# Mutating a minibinder against a Phascolarctobacterium cold-shock protein

The starting design was a 72-residue minibinder that lay against a cold-shock protein from Phascolarctobacterium, mainly through its first helix and third strand.

Target: MVIVGKVKWFDPNRGFGFIEHGGKGKDVFVHFSAIQNITGYRALHDGQHVCYQIVRGKNGPMAINVTPLSFIRA

Starting design: PLVLRPEPIEENGRLAGVRFVNVNDPEEQLVIPKSIAKSDEELYRAARQLIDLMREEGAIIEDEGGIPKPYQ

Predicted complex (target, then binder):
């Protein structure tokens, strides 16, 4: 099930961050390896919108299949 | 404030994505591609979530009923 969220923060040097949970749950952990960016640039920006899925890890919810959503010029 | 109008992207009469057009700068768009979803329903739900999120951030969503519900 696909979820839309907003990146709370992402540290490109350490390769991880958190996606802001819009409800009552915890923020969702995102590792750079989960980012679906075909260019090989696997990083996110603070405040960026993303599509993702949640799986439950041992340390709480984790994001997989993370696709950045960005404004483009048509 | 940011004013967005969601529009369906259709291919062969099927939902292939949703674009959110900036009403005040129509060349600027945000696209949810079908590739993120396994079904039209899942794509529709993703678009609805983005609408809710953008509203929480202060955007105005115009004509949100223009996104077709994938089944009855």
């Amino acid at each position: 099930m696909v979820i839309v969220g907003k990146v709370k923060w992402f540290d490109p040097n350490r390769g991880f961050g958190f996606i802001e949970h819009g409800g009552k749950g915890k923020d969702v952990f995102v590792h750079f390896s989960a980012i679906q960016n075909i260019t090989g640039y696997r990083a996110l920006h603070d405040g960026q919108h993303v599509c993702y899925q949640i799986v439950r890890g041992k340390n709480g919810p984790m994001a997989i299949n993370v696709t950045p959503l960005s404004f483009i010029r048509a | 404030p940011l004013v967005l109008r969601p529009e369906p992207i259709e291919e062969n009469g099927r939902l292939a994505g949703v674009r959110f057009v900036n009403v005040n700068d129509p060349e600027e768009q945000l696209v949810i591609p079908k590739s993120i979803a396994k079904s039209d329903e899942e794509l529709y739900r993703a678009a609805r979530q983005l609408i809710d999120l953008m509203r929480e951030e202060g955007a105005i969503i115009e004509d949100e009923g223009g996104i077709p519900k994938p089944y009855q």

The helix ran along the target's N-terminal stretch, from Val2 to Lys6, and covered target His49. The strand and its neighbours held the target's C-terminal tail through backbone hydrogen bonds, salt bridges to its Arg73 and a cluster of leucines around its Phe71.

All structures were computed, and every effect reflects a prediction model's assessment of the interface rather than a measurement. Each step began from the parent sequence, the best design so far, and mutations were carried forward only where stated. Residues are the binder's unless assigned to the target.

## Step 1: p.Glu28Lys and p.Glu42Arg

Glu28, on the third strand, rested against target Phe71, while Glu42, on the helix, touched target Val2 and hydrogen-bonded to its backbone. Reversing both charges was predicted to be very harmful. Lys28 kept its contact, but Arg42 had no stable partner, and Asp25 lost its salt bridge to target Arg73. Either substitution could have been responsible.

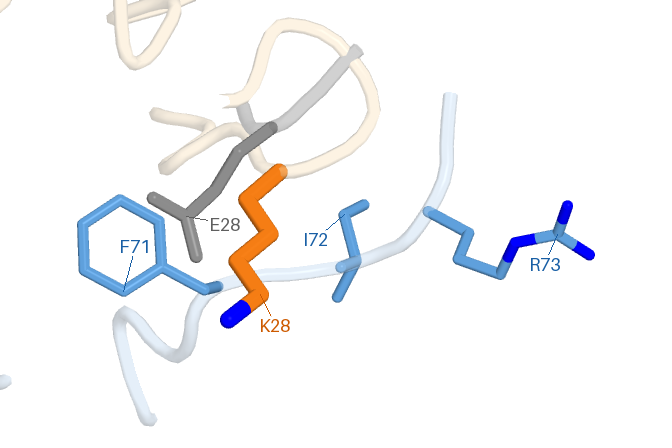
The p.Glu28Lys site, with the old side chain in gray, the new one in orange, and target Phe71, Ile72 and Arg73 in blue. Only one of the repeated predictions is pictured each time, with dashes for its possible hydrogen bonds; a bond that most other predictions lack is treated as absent in the text.

## Step 2: p.Leu4Ile and p.Leu30Tyr

Leu4, on the first strand, touched target Phe71, and Leu30, on the third, touched target Leu69 and Phe71. The pair was predicted to be harmful. Tyr30 additionally reached target Ser70, but Ile4 and Leu2 disengaged from target Phe71, suggesting that the new shapes disturbed the nonpolar cluster.

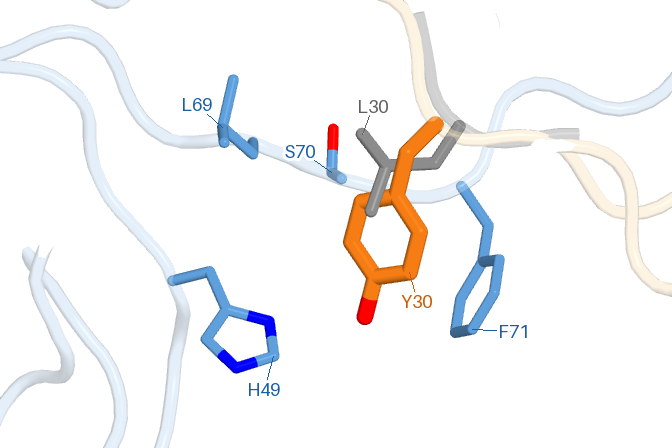
The p.Leu30Tyr mutation beside target His49, Leu69, Ser70 and Phe71.

## Step 3: p.Glu42Gly and p.Glu57Leu

Glu42 held target Val2, while Glu57, far along the helix, formed a salt bridge with target Lys6 and a hydrogen bond with target His49. The predicted effect was severely harmful. The binder could not be placed reliably, perhaps because polar anchors had gone from both ends of the helix face. Glycine also tends to weaken helices.

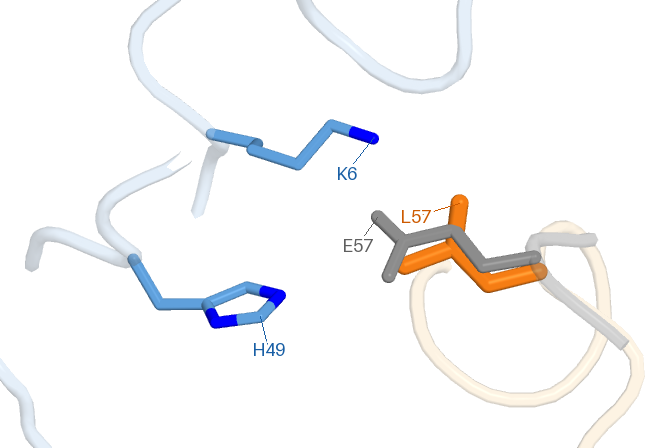
The p.Glu57Leu mutation with target Lys6 and His49.

## Step 4: p.Glu42Ala and p.Leu50Lys

Glu42 bonded to the backbone of target Val2, and Leu50, mid-helix, lay against target Val4 and His49. These mutations were predicted to be harmful. Lys50 kept its neighbours and hydrogen-bonded to target His49, but Ala42 made no lasting contact. That loss, or the cost of a charge beside a valine, may have outweighed the new bond.

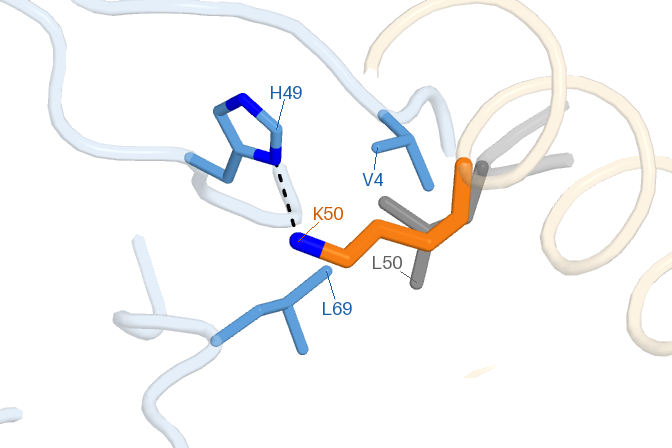
The p.Leu50Lys mutation near target Val4, His49 and Leu69.

## Step 5: p.Glu28Ala and p.Glu57Asp

Glu28 leaned on target Phe71, and Glu57 engaged target Lys6 and His49. Shortening both was predicted to be harmless, though no gain. Ala28 only grazed the tail, and Asp57 retained just the salt bridge, which suggested that charge mattered more than reach at position 57.

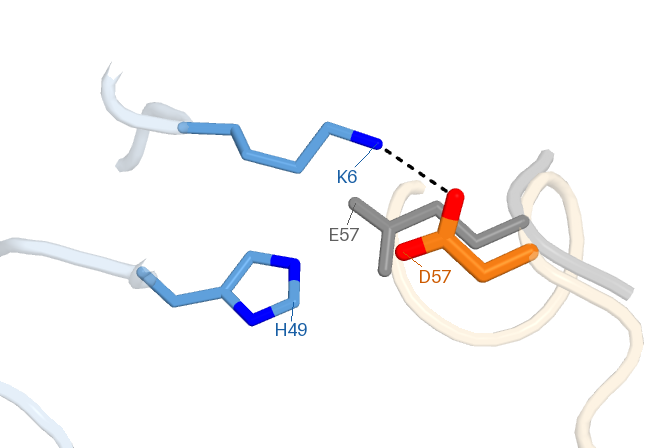
The p.Glu57Asp mutation alongside target Lys6 and His49.

## Step 6: p.Leu2Ile and p.Leu53Phe

Leu2, in a loop, met target Phe71, while Leu53, on the helix, covered target Gly5 and His49. The prediction was essentially neutral. Phe53 spread onto target Val4, Lys6 and Gly22 as well, whereas Ile2 nearly let go. A gain and a loss may have cancelled.

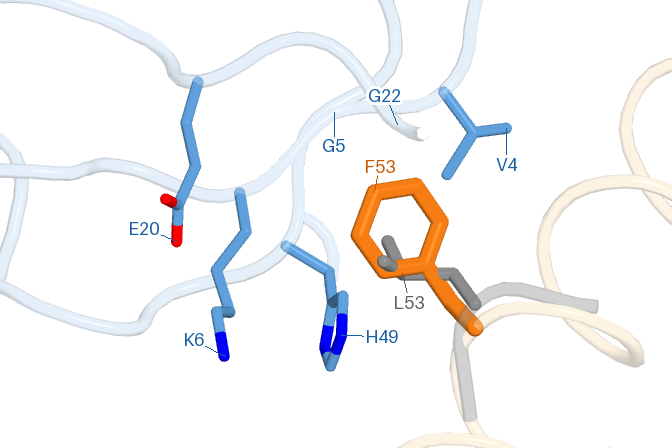
The p.Leu53Phe mutation among target Val4, Gly5, Lys6, Glu20, Gly22 and His49.

## Step 7: p.Leu30Glu and p.Leu50Phe

Leu30 sat against target Leu69 and Phe71, and Leu50 against target Val4 and His49. Replacing them was predicted to be harmful. Phe50 extended to target Leu69, but Glu30 traded its nonpolar contacts for a hydrogen bond to target His49, and Glu27 lost its backbone bond to target Ala74. A looser hold on the tail was a plausible cause.

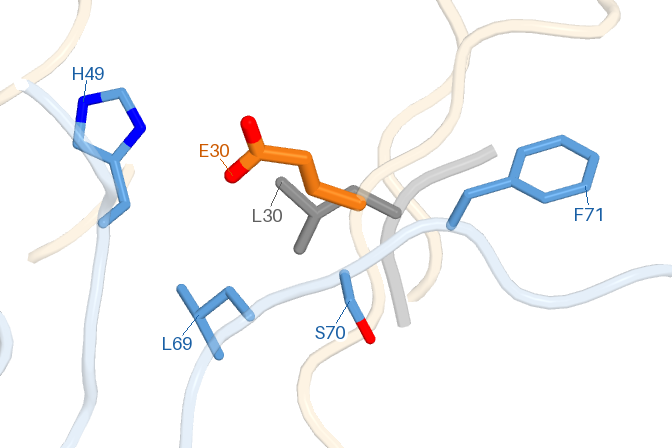
The p.Leu30Glu mutation with target His49, Leu69, Ser70 and Phe71.

## Step 8: p.Ile36Leu and p.Glu57Lys

The loop residue Ile36 touched target Val2, Cys51 and Thr67, while Glu57 paired with target Lys6 and His49. This combination was predicted to be strongly harmful. Leu36 and Glu42 both lost target Val2, and Lys57 merely rested on target His49. Replacing a salt bridge with like charges probably contributed.

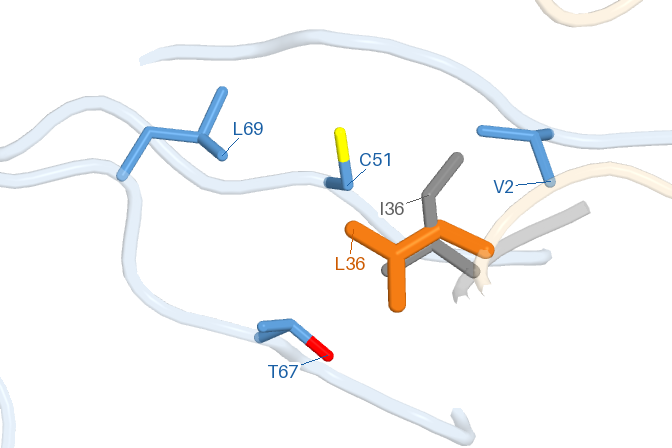
The p.Ile36Leu mutation near target Val2, Cys51, Thr67 and Leu69.

## Step 9: p.Glu42Asn and p.Glu57Ile

In the parent sequence, these glutamates linked the helix to target Val2, Lys6 and His49. Exchanging them was predicted to be very harmful. No dependable arrangement of the complex emerged, so new contacts could not be read, but the result again fitted a preference for an acid at position 57.

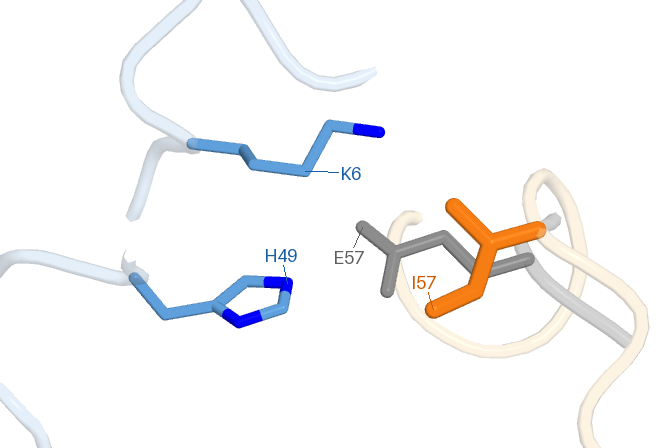
The p.Glu57Ile mutation beside target Lys6 and His49.

## Step 10: p.Glu10Met and p.Ala46Leu

Glu10, on the first strand, had no stable target contact, and Ala46, on the helix, only brushed target Val2 and Val4. The pair was predicted to be helpful, and both mutations entered the parent sequence. Met10 stayed off the interface, while Leu46 settled against target Val2, Ile3 and Val4. Glu42 and Ile36 released target Val2, but Arg45 took over the bond to its backbone, and Met54 reached target Phe71. Filling a nonpolar gap with leucine was the likeliest explanation, although neither mutation was tested alone.

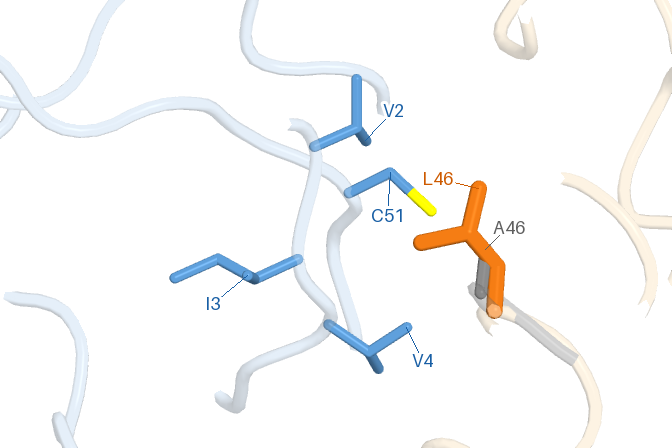
The p.Ala46Leu mutation with target Val2, Ile3, Val4 and Cys51.

## Step 11: p.Leu2Ile and p.Leu30Tyr

In the new parent sequence, Leu2 touched target Phe71, and Leu30 spanned target Leu69, Ser70 and Phe71. The change was predicted to be highly harmful. Tyr30 lay against target His49 and Ser70, and positions 2, 4 and 30 all lost target Phe71. As in step 2, tyrosine appeared to fit this cluster poorly.

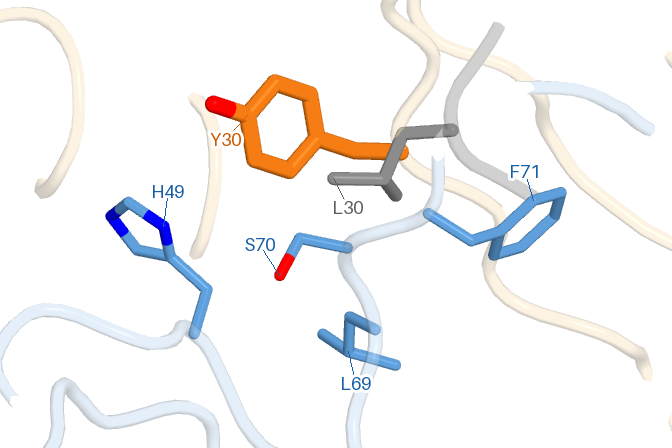
The p.Leu30Tyr mutation among target His49, Leu69, Ser70 and Phe71.

## Step 12: p.Leu50Trp and p.Met54Leu

On the helix, Leu50 contacted target Val4 and His49, and Met54 contacted target His49 and Phe71. A harmful effect was predicted. Trp50 gained target Leu69 and a hydrogen bond to target His49, but Leu30 lost target Leu69, and Leu54 fell short of target Phe71. The large ring may have displaced existing packing.

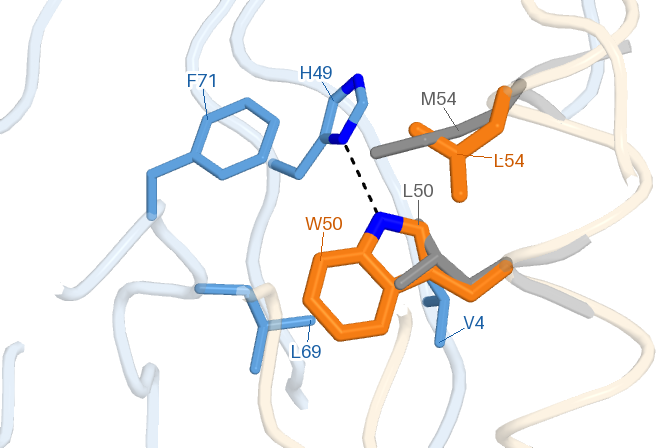
The p.Leu50Trp and p.Met54Leu mutations near target Val4, His49, Leu69 and Phe71.

## Step 13: p.Leu4Val and p.Leu30Arg

Both leucines bordered target Phe71, with Leu30 also meeting target Leu69 and Ser70. Their replacement was predicted to be severely harmful. Arg30 kept only target Phe71, Val4 and Leu2 withdrew from it, and Glu27 lost its links to target Arg73 and Ala74. Less nonpolar bulk and an added charge probably unsettled the tail.

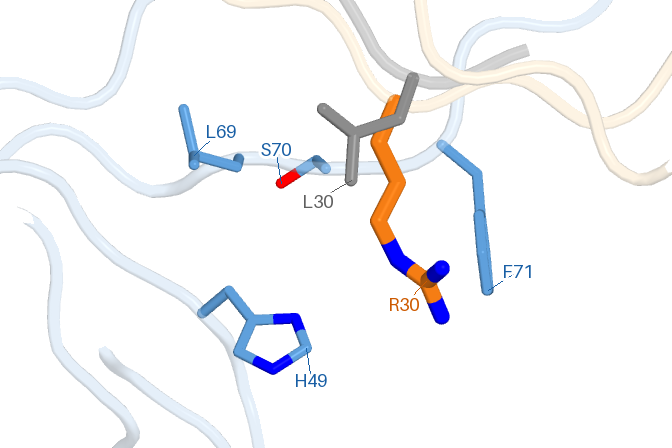
The p.Leu30Arg mutation beside target His49, Leu69, Ser70 and Phe71.

## Step 14: p.Glu27Asp and p.Leu30Ile

Glu27, in a loop, made a salt bridge to target Arg73 and a backbone bond to target Ala74, while Leu30 lay along target Leu69 to Phe71. These swaps were predicted to be harmless, without benefit. Asp27 kept only the backbone bond, and Ile30 still touched target Leu69 and Phe71, so a similarly sized aliphatic side chain seemed sufficient.

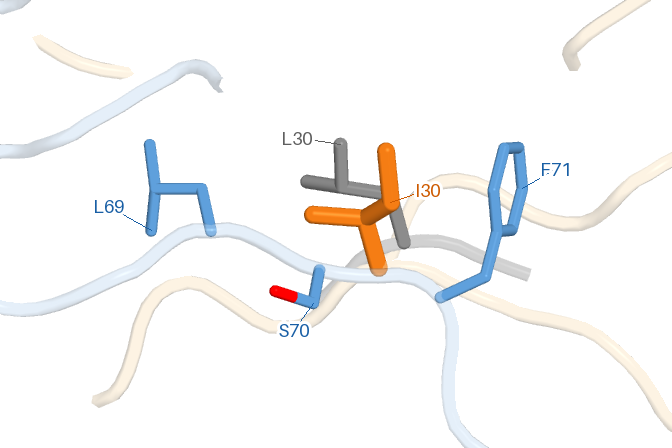
The p.Leu30Ile mutation with target Leu69, Ser70 and Phe71.

## Step 15: p.Ile32Val and p.Arg45Lys

Ile32, on the third strand, touched target Leu69. Arg45, on the helix, lay against target Met1 and bonded to the backbone of target Val2. The substitutions were predicted to be harmful. Val32 kept its partner, but Lys45 had none, possibly because lysine lacks arginine's reach and broad hydrogen-bonding group.

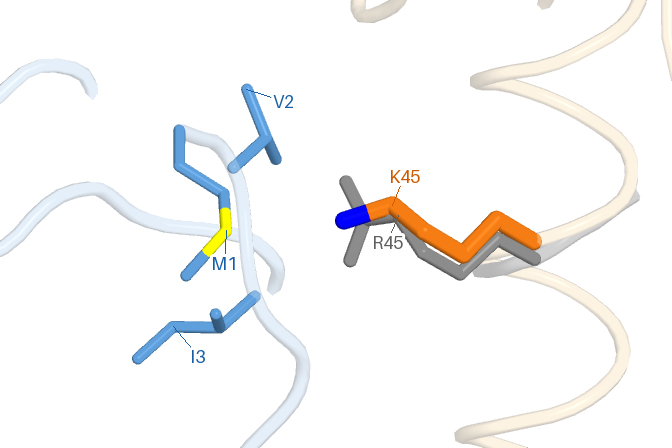
The p.Arg45Lys mutation near target Met1, Val2 and Ile3.

## Step 16: p.Phe20Leu and p.Leu46Arg

Phe20, on the second strand, skimmed target Phe71, and Leu46 covered target Val2, Ile3 and Val4. This step was predicted to be very harmful. Leu20 remained peripheral. Arg46 lost target Ile3 and bonded to the backbone of target Val2 in place of Arg45. A charge probably suited this nonpolar patch poorly, though Leu20 could also have altered the binder's own packing.

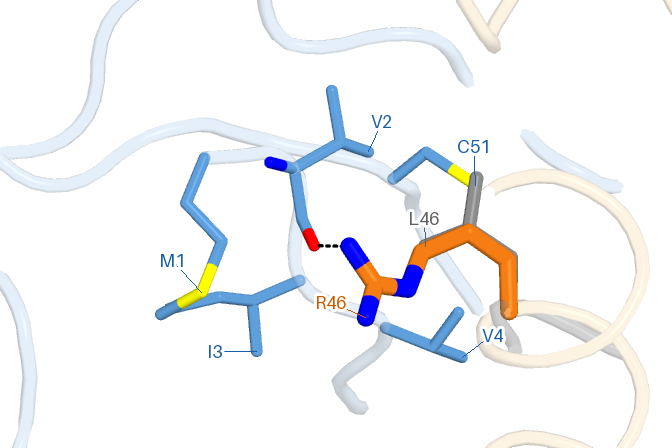
The p.Leu46Arg mutation among target Met1, Val2, Ile3, Val4 and Cys51.

## Step 17: p.Val3Ala and p.Pro70Glu

Neither Val3, on the first strand, nor Pro70, in a loop, consistently touched the target. Together the mutations were predicted to be helpful, and both were kept. Ala3 and Glu70 also stayed off the interface, so the contacts did not explain the gain.

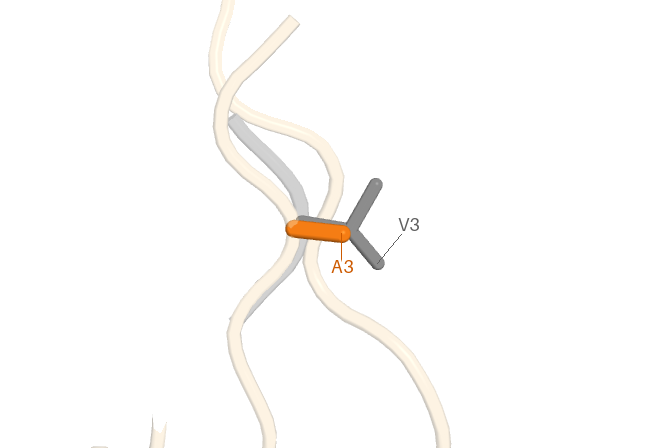
The p.Val3Ala mutation, with no target residue close enough to draw.

## The final design

The best design carried p.Val3Ala, p.Glu10Met, p.Ala46Leu and p.Pro70Glu. It was predicted to be far better than the start, with a confidently modelled interface.

Final sequence: PLALRPEPIMENGRLAGVRFVNVNDPEEQLVIPKSIAKSDEELYRLARQLIDLMREEGAIIEDEGGIPKEYQ

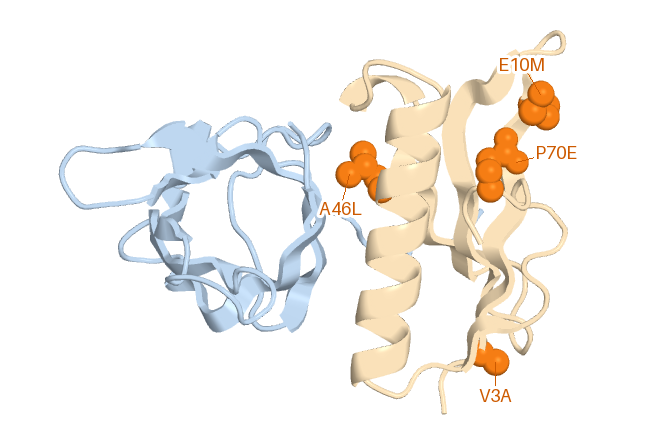
The whole final complex, with the target in pale blue, the binder in pale orange and the changed side chains as orange spheres.

## What this target wants from a binder

Because mutations came in pairs, preferences at single positions remained inferences. Along the helix, the predictions favored a nonpolar face of Leu46, Leu50, Leu53 and Met54 over the target's N-terminal stretch and its His49. Arg45 and Gln49 supplied hydrogen bonds to the target backbone, and either acid at position 57 could pair with target Lys6.

At the tail, they favored Leu2, Leu4 and leucine or isoleucine at position 30 around target Phe71, with Ile32 against target Leu69. Glu27 and Gln29 paired with the tail's backbone, while Asp25 and Glu27 met target Arg73.

The predictions argued against tyrosine or a charge at position 30, lysine at 45, arginine at 46, lysine or aromatic rings at 50, and loss of the acid at 57. Every replacement of Glu42 also came in a harmful pair, although its target contacts were absent from the final design.